The target was a MobA-like NTP transferase domain-containing protein from Clostridium.

Target sequence: MLIKKTAIILCGGKSSKGYKNKAFLRIGEKNFLDIIIEKISNFDEIIISCSNKKIFSNYSGISKIVEDDIQDIGPISGMYKSLNESRNSKVLMLSSDMPLVREEYIKKLGIYEFDEDALITFTNGSSQPLCGVYDKKVNNIIRSLIENKNYSVKELLKYISVRYIFPKESTFFRDVNNLEDYIDICSKSMQMKEIRNNSCFIVR

Starting nanobody, numbered sequentially along the chain: QVQLQESGGGLVQAGGSLRLSCAASGSLSGLSETTWYRQAPGKQREWVATMFSKGRKFYASSVEGRFTLSRDNAKNTVYLQMNSLKPEDTAVYYCNLDTGDDDYWGQGTQVTVSS

Modelled complex:
Amino acid sequence: MLIKKTAIILCGGKSSKGYKNKAFLRIGEKNFLDIIIEKISNFDEIIISCSNKKIFSNYSGISKIVEDDIQDIGPISGMYKSLNESRNSKVLMLSSDMPLVREEYIKKLGIYEFDEDALITFTNGSSQPLCGVYDKKVNNIIRSLIENKNYSVKELLKYISVRYIFPKESTFFRDVNNLEDYIDICSKSMQMKEIRNNSCFIVR
Amino acid sequence: QVQLQESGGGLVQAGGSLRLSCAASGSLSGLSETTWYRQAPGKQREWVATMFSKGRKFYASSVEGRFTLSRDNAKNTVYLQMNSLKPEDTAVYYCNLDTGDDDYWGQGTQVTVSS
Repeated sequence: MLIKKTAIILCGGKSSKGYKNKAFLRIGEKNFLDIIIEKISNFDEIIISCSNKKIFSNYSGISKIVEDDIQDIGPISGMYKSLNESRNSKVLMLSSDMPLVREEYIKKLGIYEFDEDALITFTNGSSQPLCGVYDKKVNNIIRSLIENKNYSVKELLKYISVRYIFPKESTFFRDVNNLEDYIDICSKSMQMKEIRNNSCFIVR
Repeated sequence: QVQLQESGGGLVQAGGSLRLSCAASGSLSGLSETTWYRQAPGKQREWVATMFSKGRKFYASSVEGRFTLSRDNAKNTVYLQMNSLKPEDTAVYYCNLDTGDDDYWGQGTQVTVSS
């Protein structure tokens, strides 16, 4: 079923162990970006937001690649640029740091109808502004925040109307930041037969 | 720059009430979320309740209907009114203030509910 929204993947982070983009950290046979792209394949448009377009060139056939020319101000810059490029008014915003978010949850975000400016995941006592759906009109407020040197994505939520959605389990919203996180998750997942074939993110 | 002081903990009989306070000092423009967590000995810290800058309130299912958030903006203080306390509410309660750029933690206040 086609989801008539745009999905944006924010791929701005570097791994703590090197200068690789975190989007290319591997879990089994797949990197984080490949895992996330499979989960959003039913969206009408896919945008990869990044700081270096050349390292994402292999994805140009299946997604629009938007290079962010403002460096070092965090994910809000990538949000701004990518929202301008979106052909749909409702836009799913995902961080590449959260490869464990379940596909069924992403589809739920994709089909949920709301009147507010954003639909935002709330889990474990915290809003997750990079796991939600925005109306692209919020870009006017994002522009103002950037012009005032306000680079916090959570600050945006103060100036817009927000509907919160509550997943039942917080574990699927963990940032995966290094190889040790991956090994820990995969060691636990390898105790389950159904995921031994490189699909440790299909952990219930 | 921002400091949090929790207060209001203590020993109370089951069925009783306590009111916790989380007072923030410093500049608070840009305040997004104020959250109470609790941690019992030997257990992981768990979410209790969150108040947003616009006054929306969310509660963990284990405390909903018994605990109530409120706020005094003039004093930069968030309150957690805890009614119908149970022994399983025994924990150190921590206040977290998320300004968007940074988050701040208090040192915690002990709540002990005797049976």

All structures and binding outcomes here were computed, and none was checked by experiment.

## Variant 1: F58L+G100E

In the starting nanobody, the first incumbent, Phe58 of CDR2 rested against the target's Tyr164 and Phe166, while Gly100 of CDR3 grazed Ser152 and Lys154. On this prediction, F58L+G100E would make binding much weaker. No reliable pose emerged. Leucine may have covered the target's rings less well than phenylalanine, although either replacement could have been responsible.

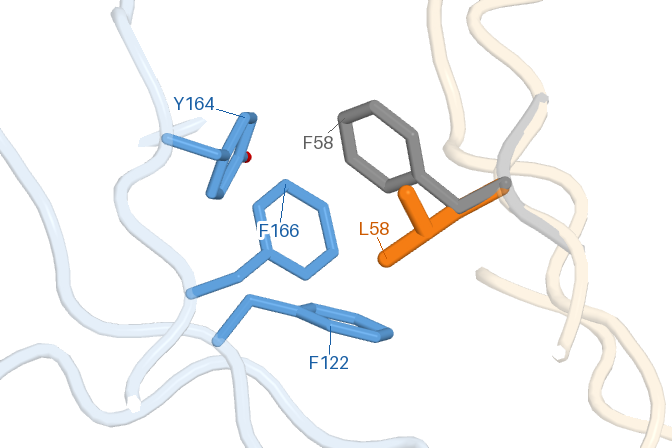
F58L near the target's Phe122, Tyr164 and Phe166, overlaid on the incumbent's pose, with the old side chain gray, the new one orange and target residues blue. These views use one predicted model apiece and draw its polar contacts as dashes; the text goes by what most predictions agree on, which may be fewer bonds.

## Variant 2: T50A+G100F

The binder's Thr50, in CDR2, lay against the target's Phe122 and hydrogen-bonded to the Gly125 backbone. Gly100 made only glancing contact. The T50A+G100F variant showed sharply reduced predicted binding, with no dependable placement on the target. Alanine lacks the hydroxyl needed for a side-chain hydrogen bond, a plausible cost, but the new ring at 100 may also have mattered.

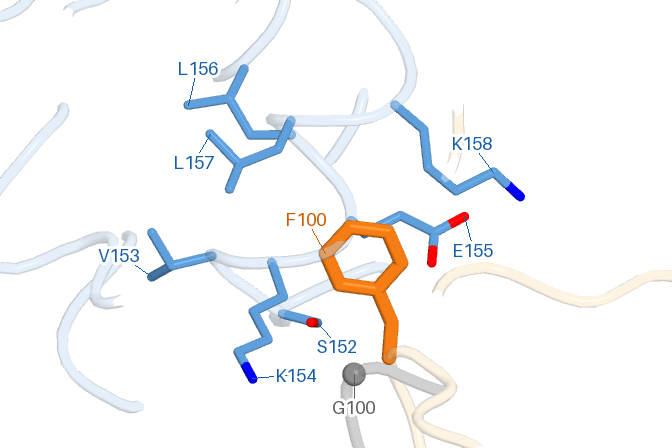
G100F beside target residues Ser152 to Lys158, overlaid on the incumbent's pose.

## Variant 3: E33Y+D98E

Two binder acids, Glu33 in CDR1 and Asp98 in CDR3, formed salt bridges with the target's Lys154, and Glu33 also hydrogen-bonded to Ser127. With E33Y+D98E, predicted binding went down steeply. The complex could not be modelled with confidence. Tyrosine removed a charge and added bulk, which looked more disruptive than lengthening an acid by one carbon.

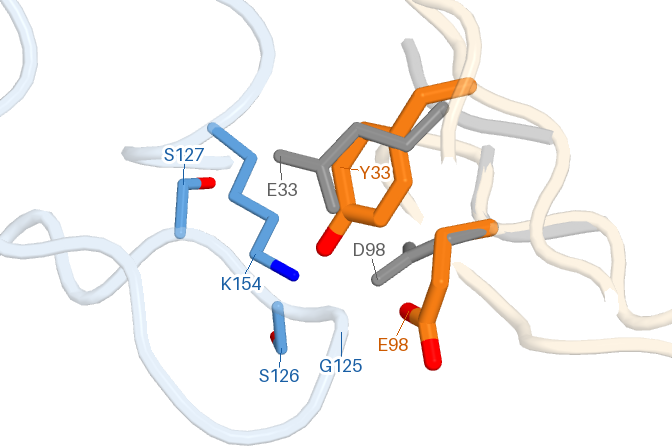
E33Y+D98E near the target's Ser127 and Lys154, overlaid on the incumbent's pose.

## Variant 4: D98E+D101G

In the binder's CDR3, Asp98 paired with the target's Lys154, and Asp101 brushed Ser152. The expectation from modelling was that D98E+D101G strengthened binding, and this variant became the incumbent.

Glu98 reached the target's Lys158, at the price of lying near the like-charged Glu155, while Gly101 skimmed Ser152 and Glu155. The binder's Leu31 gained a backbone hydrogen bond to Lys158, but Glu33 lost its bonds to Ser127 and Lys154, and Lys54 stopped packing against Lys158. This mixed exchange did not clearly explain the gain. Removing an acid near Glu155 may have helped.

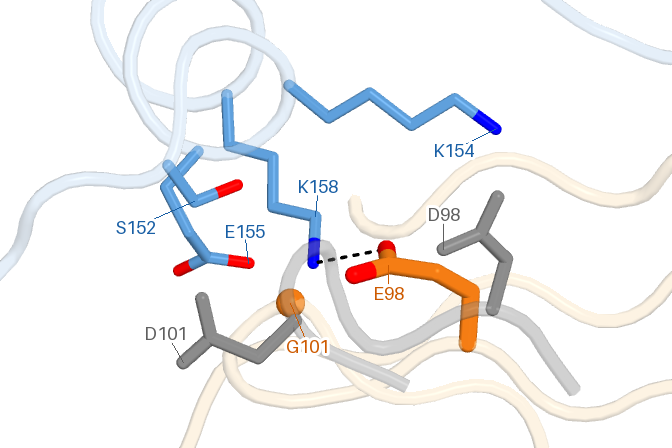
D98E+D101G with the target's Ser152, Lys154, Glu155 and Lys158.

## Variant 5: E33W+T50W+R56W+E98K

The binder's Glu33 now leaned on the target's Lys158, with which Glu98 formed a salt bridge. Thr50 met Phe122, and Arg56 in CDR2 lay against Tyr164 while hydrogen-bonding to the Val162 backbone. On this prediction, E33W+T50W+R56W+E98K would make binding far weaker. No credible pose was found. Three tryptophans may have crowded the interface, and a lysine at 98 would be expected to repel the target's lysines.

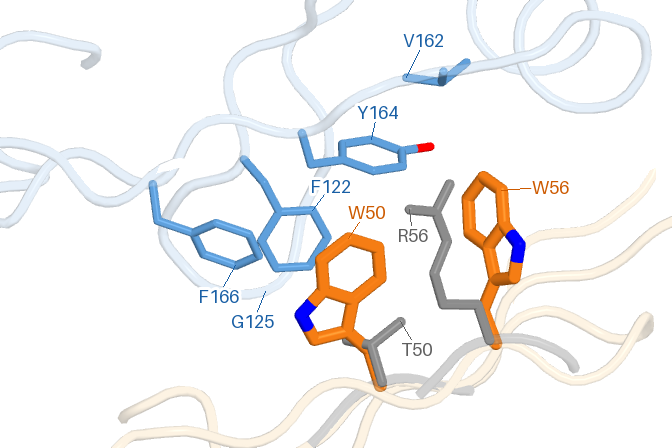
R56W and T50W near the target's Phe122, Val162 and Tyr164, overlaid on the incumbent's pose.

## Variant 6: L31G+G101I

Leu31 in the binder's CDR1 packed against the target's Lys158 and Tyr159, and its backbone bonded to Lys158. Gly101 lightly touched Ser152 and Glu155. The L31G+G101I variant showed greatly reduced binding in the model, and its placement was uncertain. Losing the leucine may have loosened CDR1, while a branched side chain at 101 may have restricted the shape of CDR3.

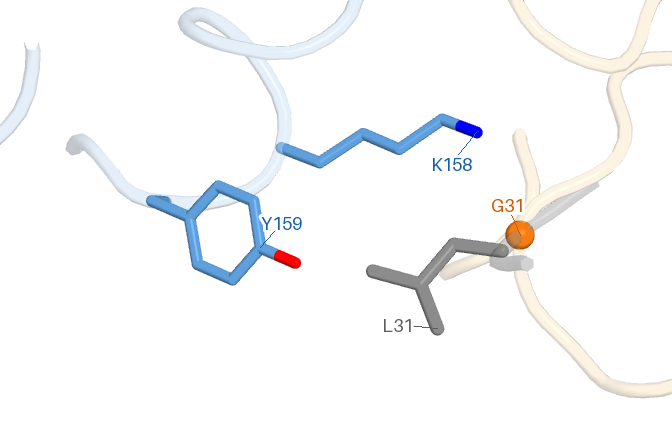
L31G with the target's Lys158 and Tyr159.

## Variant 7: T50E+F52Y+R56L+E98D

In CDR2, Thr50 and Phe52 both met the target's Phe122, Phe52 and Arg56 met Tyr164, and Arg56 bonded to the Val162 backbone. Glu98 paired with Lys158. With T50E+F52Y+R56L+E98D, computed binding fell a long way, leaving no trustworthy pose. A charge and a hydroxyl beside the target's aromatic rings could have been costly to bury, and leucine could not reproduce arginine's hydrogen bond.

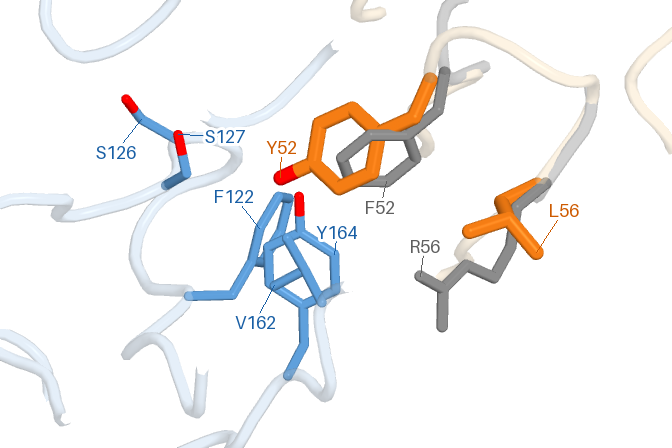
F52Y and R56L near the target's Phe122, Val162 and Tyr164, overlaid on the incumbent's pose.

## Variant 8: K54R+E98D+T99Q+G100R

The binder's Lys54, in CDR2, hydrogen-bonded to the backbone of the target's Lys158. Glu98 paired with that lysine's side chain, while Thr99 and Gly100 grazed it and Glu155. The model suggested that K54R+E98D+T99Q+G100R weakened binding severely. It settled on no convincing complex. The shorter acid may have fallen short of Lys158, or arginine may have fitted poorly at 54, but the four effects could not be separated.

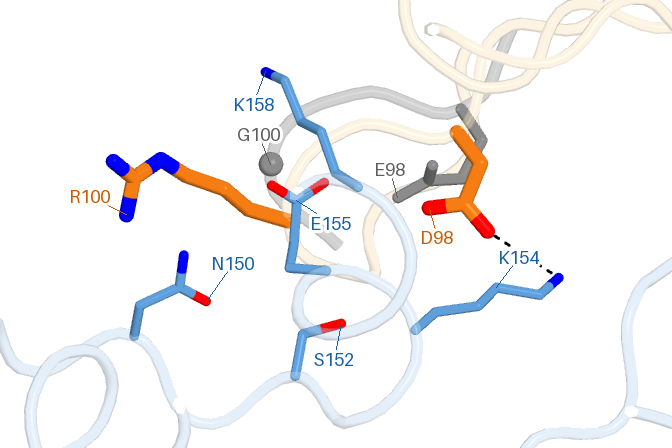
E98D and G100R with the target's Lys154, Glu155 and Lys158.

## Variant 9: T35M+R56Y

Thr35 in the binder's CDR1 only skimmed the target's Gly125, whereas Arg56 engaged both the Val162 backbone and the Tyr164 ring. On this prediction, T35M+R56Y would make binding much weaker. The binder could not be placed reliably. Tyrosine probably could not bond to the strand as arginine did, and methionine may have been too long for the space beside Gly125.

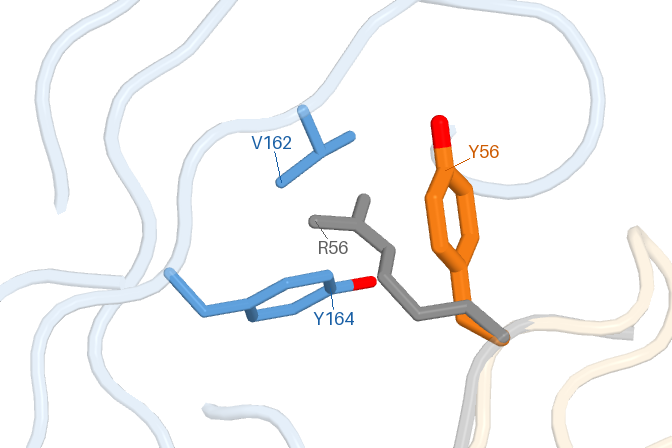
R56Y near the target's Val162 and Tyr164, overlaid on the incumbent's pose.

## Variant 10: F52M+K54Q

The binder's Phe52 sat against the target's Phe122 and Tyr164, and Lys54 bonded to the Lys158 backbone. The F52M+K54Q variant showed improved predicted binding and became the incumbent.

Met52 met the same two rings and Gln54 kept the backbone bond, so the contacts alone did not account for the gain. Flexible methionine may have fitted the rings more comfortably, and neutral glutamine may have relieved repulsion near Lys158.

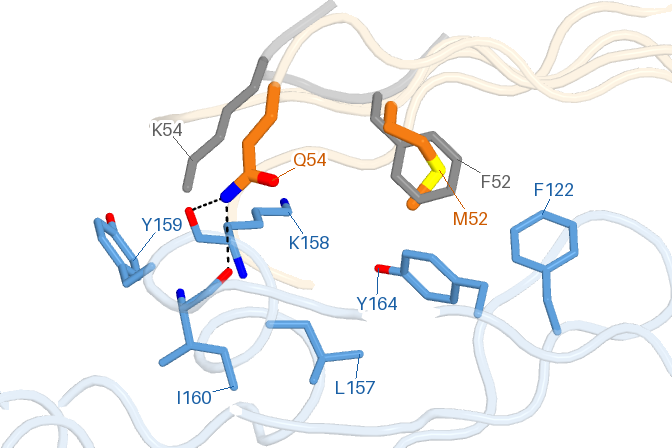
F52M+K54Q with the target's Phe122, Lys158 and Tyr164.

## Variant 11: T50K+F58R+T99N+G101H

The binder's Thr50 touched the target's Phe122 and bonded to the Gly125 backbone, and Phe58 nestled among Phe122, Tyr164 and Phe166. Thr99 brushed Lys158, and Gly101 brushed Ser152 and Glu155. With T50K+F58R+T99N+G101H, predicted binding dropped heavily, and no well-defined pose remained. Placing two long, charged side chains against a largely nonpolar patch seemed the likeliest cause.

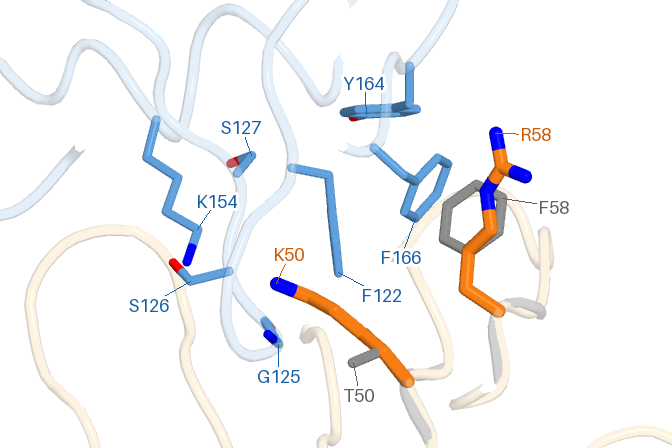
F58R and T50K near the target's Phe122, Tyr164 and Phe166, overlaid on the incumbent's pose.

## Variant 12: E33R+G101R

The binder's Glu33 rested on the target's Lys158, and Gly101 lay at the fringe by Ser152 and Glu155. The computed verdict was that E33R+G101R greatly weakened binding. No pose could be trusted. Removing an acid and adding two arginines probably worked against a helix that already presented the positive Lys154 and Lys158.

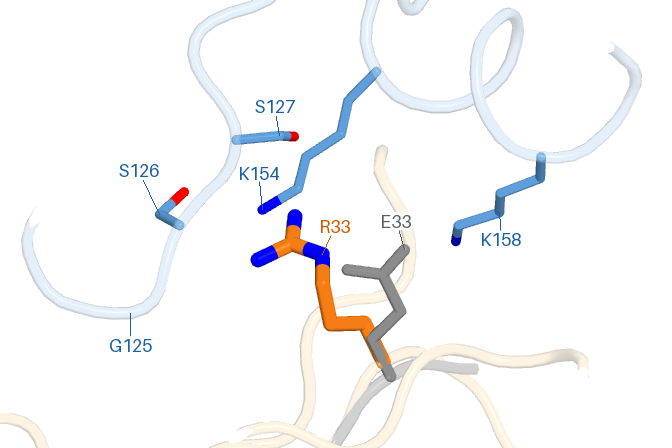
E33R near the target's Ser127, Lys154 and Lys158, overlaid on the incumbent's pose.

## Variant 13: S32A+T35P+T99Q+G100R

In CDR1, Ser32 had no consistent contact and Thr35 grazed the target's Gly125. In CDR3, Thr99 and Gly100 brushed Lys158, with Gly100 also near Glu155. On this prediction, S32A+T35P+T99Q+G100R would make binding stronger, and it became the incumbent.

The new residues touched little: Ala32 and Gln99 had no steady partner, Pro35 skimmed Gly125, and Arg100 skimmed Lys149 and Tyr151. However, the binder's Glu33 left Lys158, regained its salt bridge with Lys154 and bonded to both the side chain and backbone of Ser127. Leu31 stopped packing against Lys158 and Tyr159. The benefit was therefore probably indirect, through repositioned loops. T99Q+G100R had also appeared in variant 8, so their effect evidently could not be judged apart from their companions.

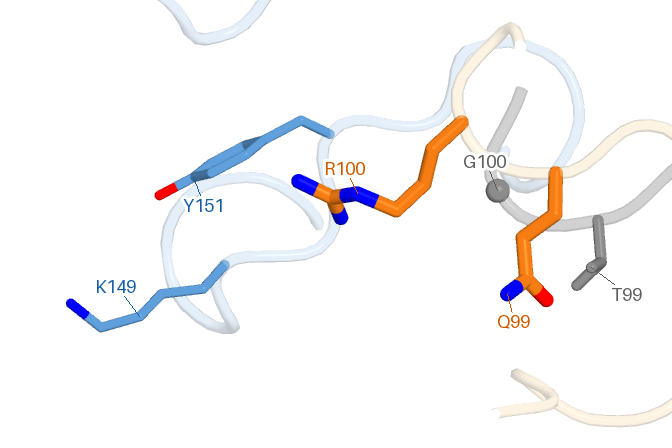
G100R and T99Q with the target's Lys149 and Tyr151, the previous binder overlaid on the new pose.

## Variant 14: E33I+Q54E+R56Y+F58R

The binder's Glu33 held the target's Ser127 and Lys154, and Gln54 now bonded to the backbones of Leu157, Lys158 and Ile160. Arg56 engaged Val162 and Tyr164, and Phe58 filled the aromatic patch. The E33I+Q54E+R56Y+F58R variant showed far lower predicted binding, without a credible pose. Several anchors were probably disturbed together. Isoleucine cannot form a salt bridge, and glutamate, unlike glutamine, cannot donate hydrogen bonds to backbone carbonyls.

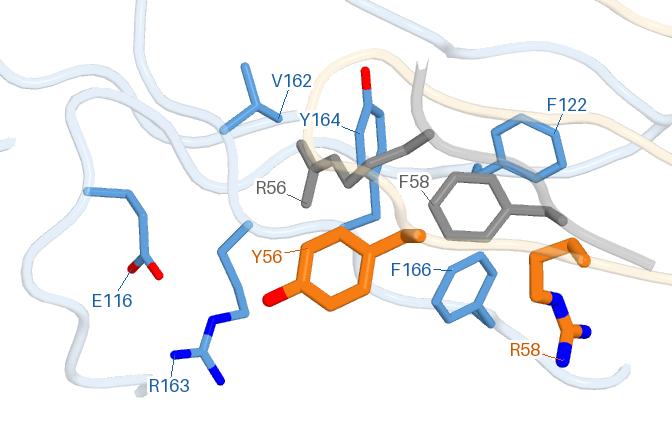
F58R and R56Y with the target's Phe122, Val162, Tyr164 and Phe166.

## Variant 15: S29K+M52L+R56I+R100I

Ser29 in the binder's CDR1 grazed the target's Glu155, and Arg100 grazed Lys149 and Tyr151. Met52 spanned Phe122 and Tyr164, while Arg56 engaged Val162 and Tyr164. With S29K+M52L+R56I+R100I, modelled binding declined steeply.

Leu52 kept Tyr164 but lost Phe122, and Ile56 lost the Val162 bond and hardly reached Tyr164. Lys29 brushed Lys158, Ile100 had no steady partner, and Gln54 lost its bond to Ile160. The shorter, branched side chains in CDR2 seemed unable to cover the same surface.

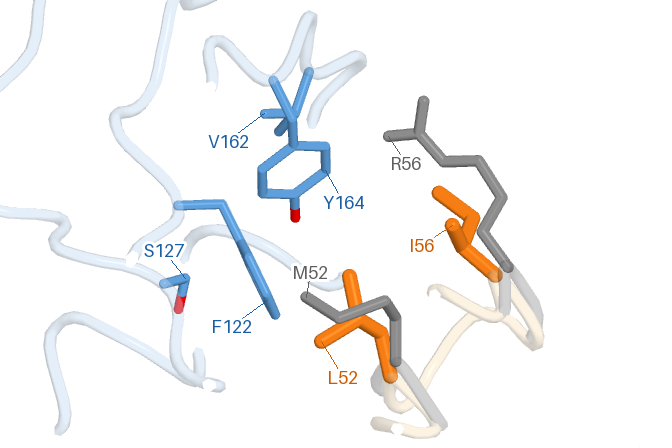
M52L and R56I with the target's Phe122, Val162 and Tyr164.

## Variant 16: R56N+F58L

The binder's Arg56 and Phe58 both lay against the target's Tyr164. Arg56 also bonded to Val162, and Phe58 met Phe122 and Phe166. The prediction was that R56N+F58L weakened binding by a wide margin.

Asn56 made no lasting contact, and Leu58 kept Phe122 and Phe166 but lost Tyr164. Gln54 also lost its packing against Lys158 and its bond to Ile160. Withdrawing two partners from Tyr164 may have loosened CDR2 as a whole.

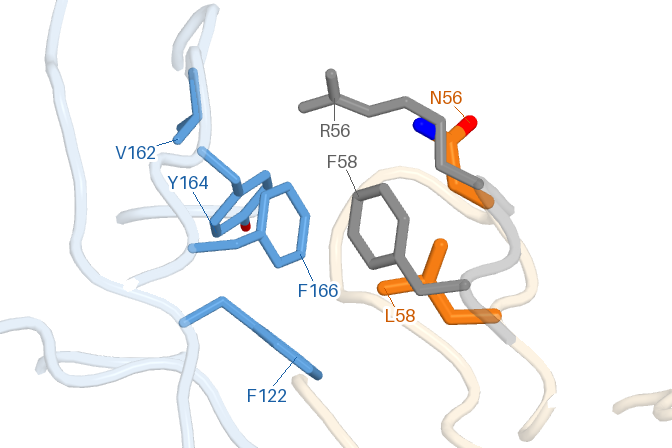
R56N+F58L with the target's Phe122, Val162, Tyr164 and Phe166.

## Variant 17: S53A+R56Q

Ser53 in the binder's CDR2 just touched the target's Lys158, and Arg56 held Val162 and Tyr164. On this prediction, S53A+R56Q would leave binding about the same, so the incumbent stayed.

Ala53 packed against Lys158, while Gln56 only brushed Val162 and Tyr164. The added packing may have offset the loss, or Arg56's contacts may have mattered less than the earlier combined replacements suggested.

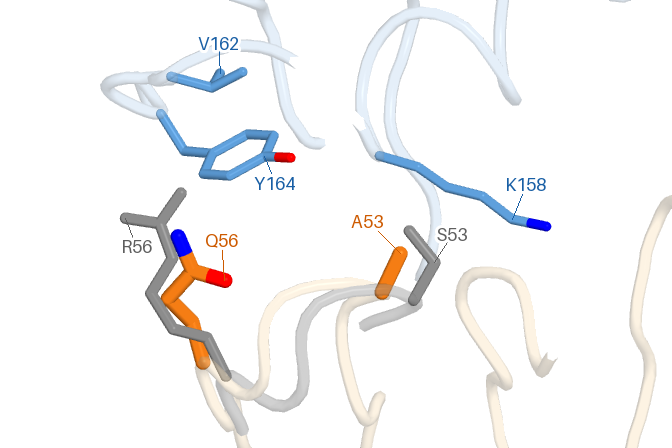
S53A+R56Q with the target's Lys158, Val162 and Tyr164.

## What the predictions favored

The best design was variant 13, carrying S32A+T35P+F52M+K54Q+D98E+T99Q+G100R+D101G relative to the start. Its predicted binding was far better than the starting nanobody's, and its interface was modelled with confidence.

Final sequence: QVQLQESGGGLVQAGGSLRLSCAASGSLSGLAETPWYRQAPGKQREWVATMMSQGRKFYASSVEGRFTLSRDNAKNTVYLQMNSLKPEDTAVYYCNLEQRGDDYWGQGTQVTVSS

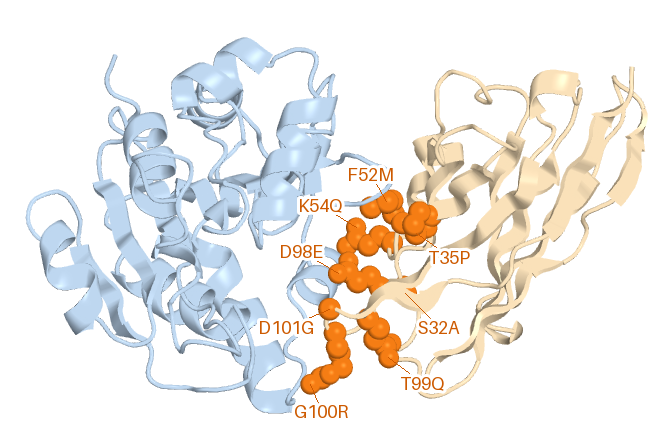
The final complex, with the target pale blue, the binder pale orange and side chains that differ from the start as orange spheres.

On the target's aromatic patch of Phe122, Tyr164 and Phe166, the predictions favored broad nonpolar coverage from the binder's Trp47, Met52 and Phe58, with a small hydroxyl-bearing Thr50 alongside. Exposed target backbone called for hydrogen-bonding side chains: Tyr37 for Asn124, Thr50 for Gly125, Gln54 for Leu157, Lys158 and Ile160, and Arg56 for Val162. At 56, glutamine paired with Ala53 did about as well. The target's Lys154 was best met by two acids, Glu33 and Glu98, with Glu33 also securing Ser127.

The predictions disfavored variants that removed either acid, put bulk or charge at 50, placed leucine or arginine at 58, placed hydrophobic, aromatic or short side chains at 56, or enlarged Gly101. Because every replacement came with others, these were patterns rather than isolated effects. Overall, the modelling favored conserving the aromatic packing, backbone bonds and acidic pair, while adjusting the residues around them.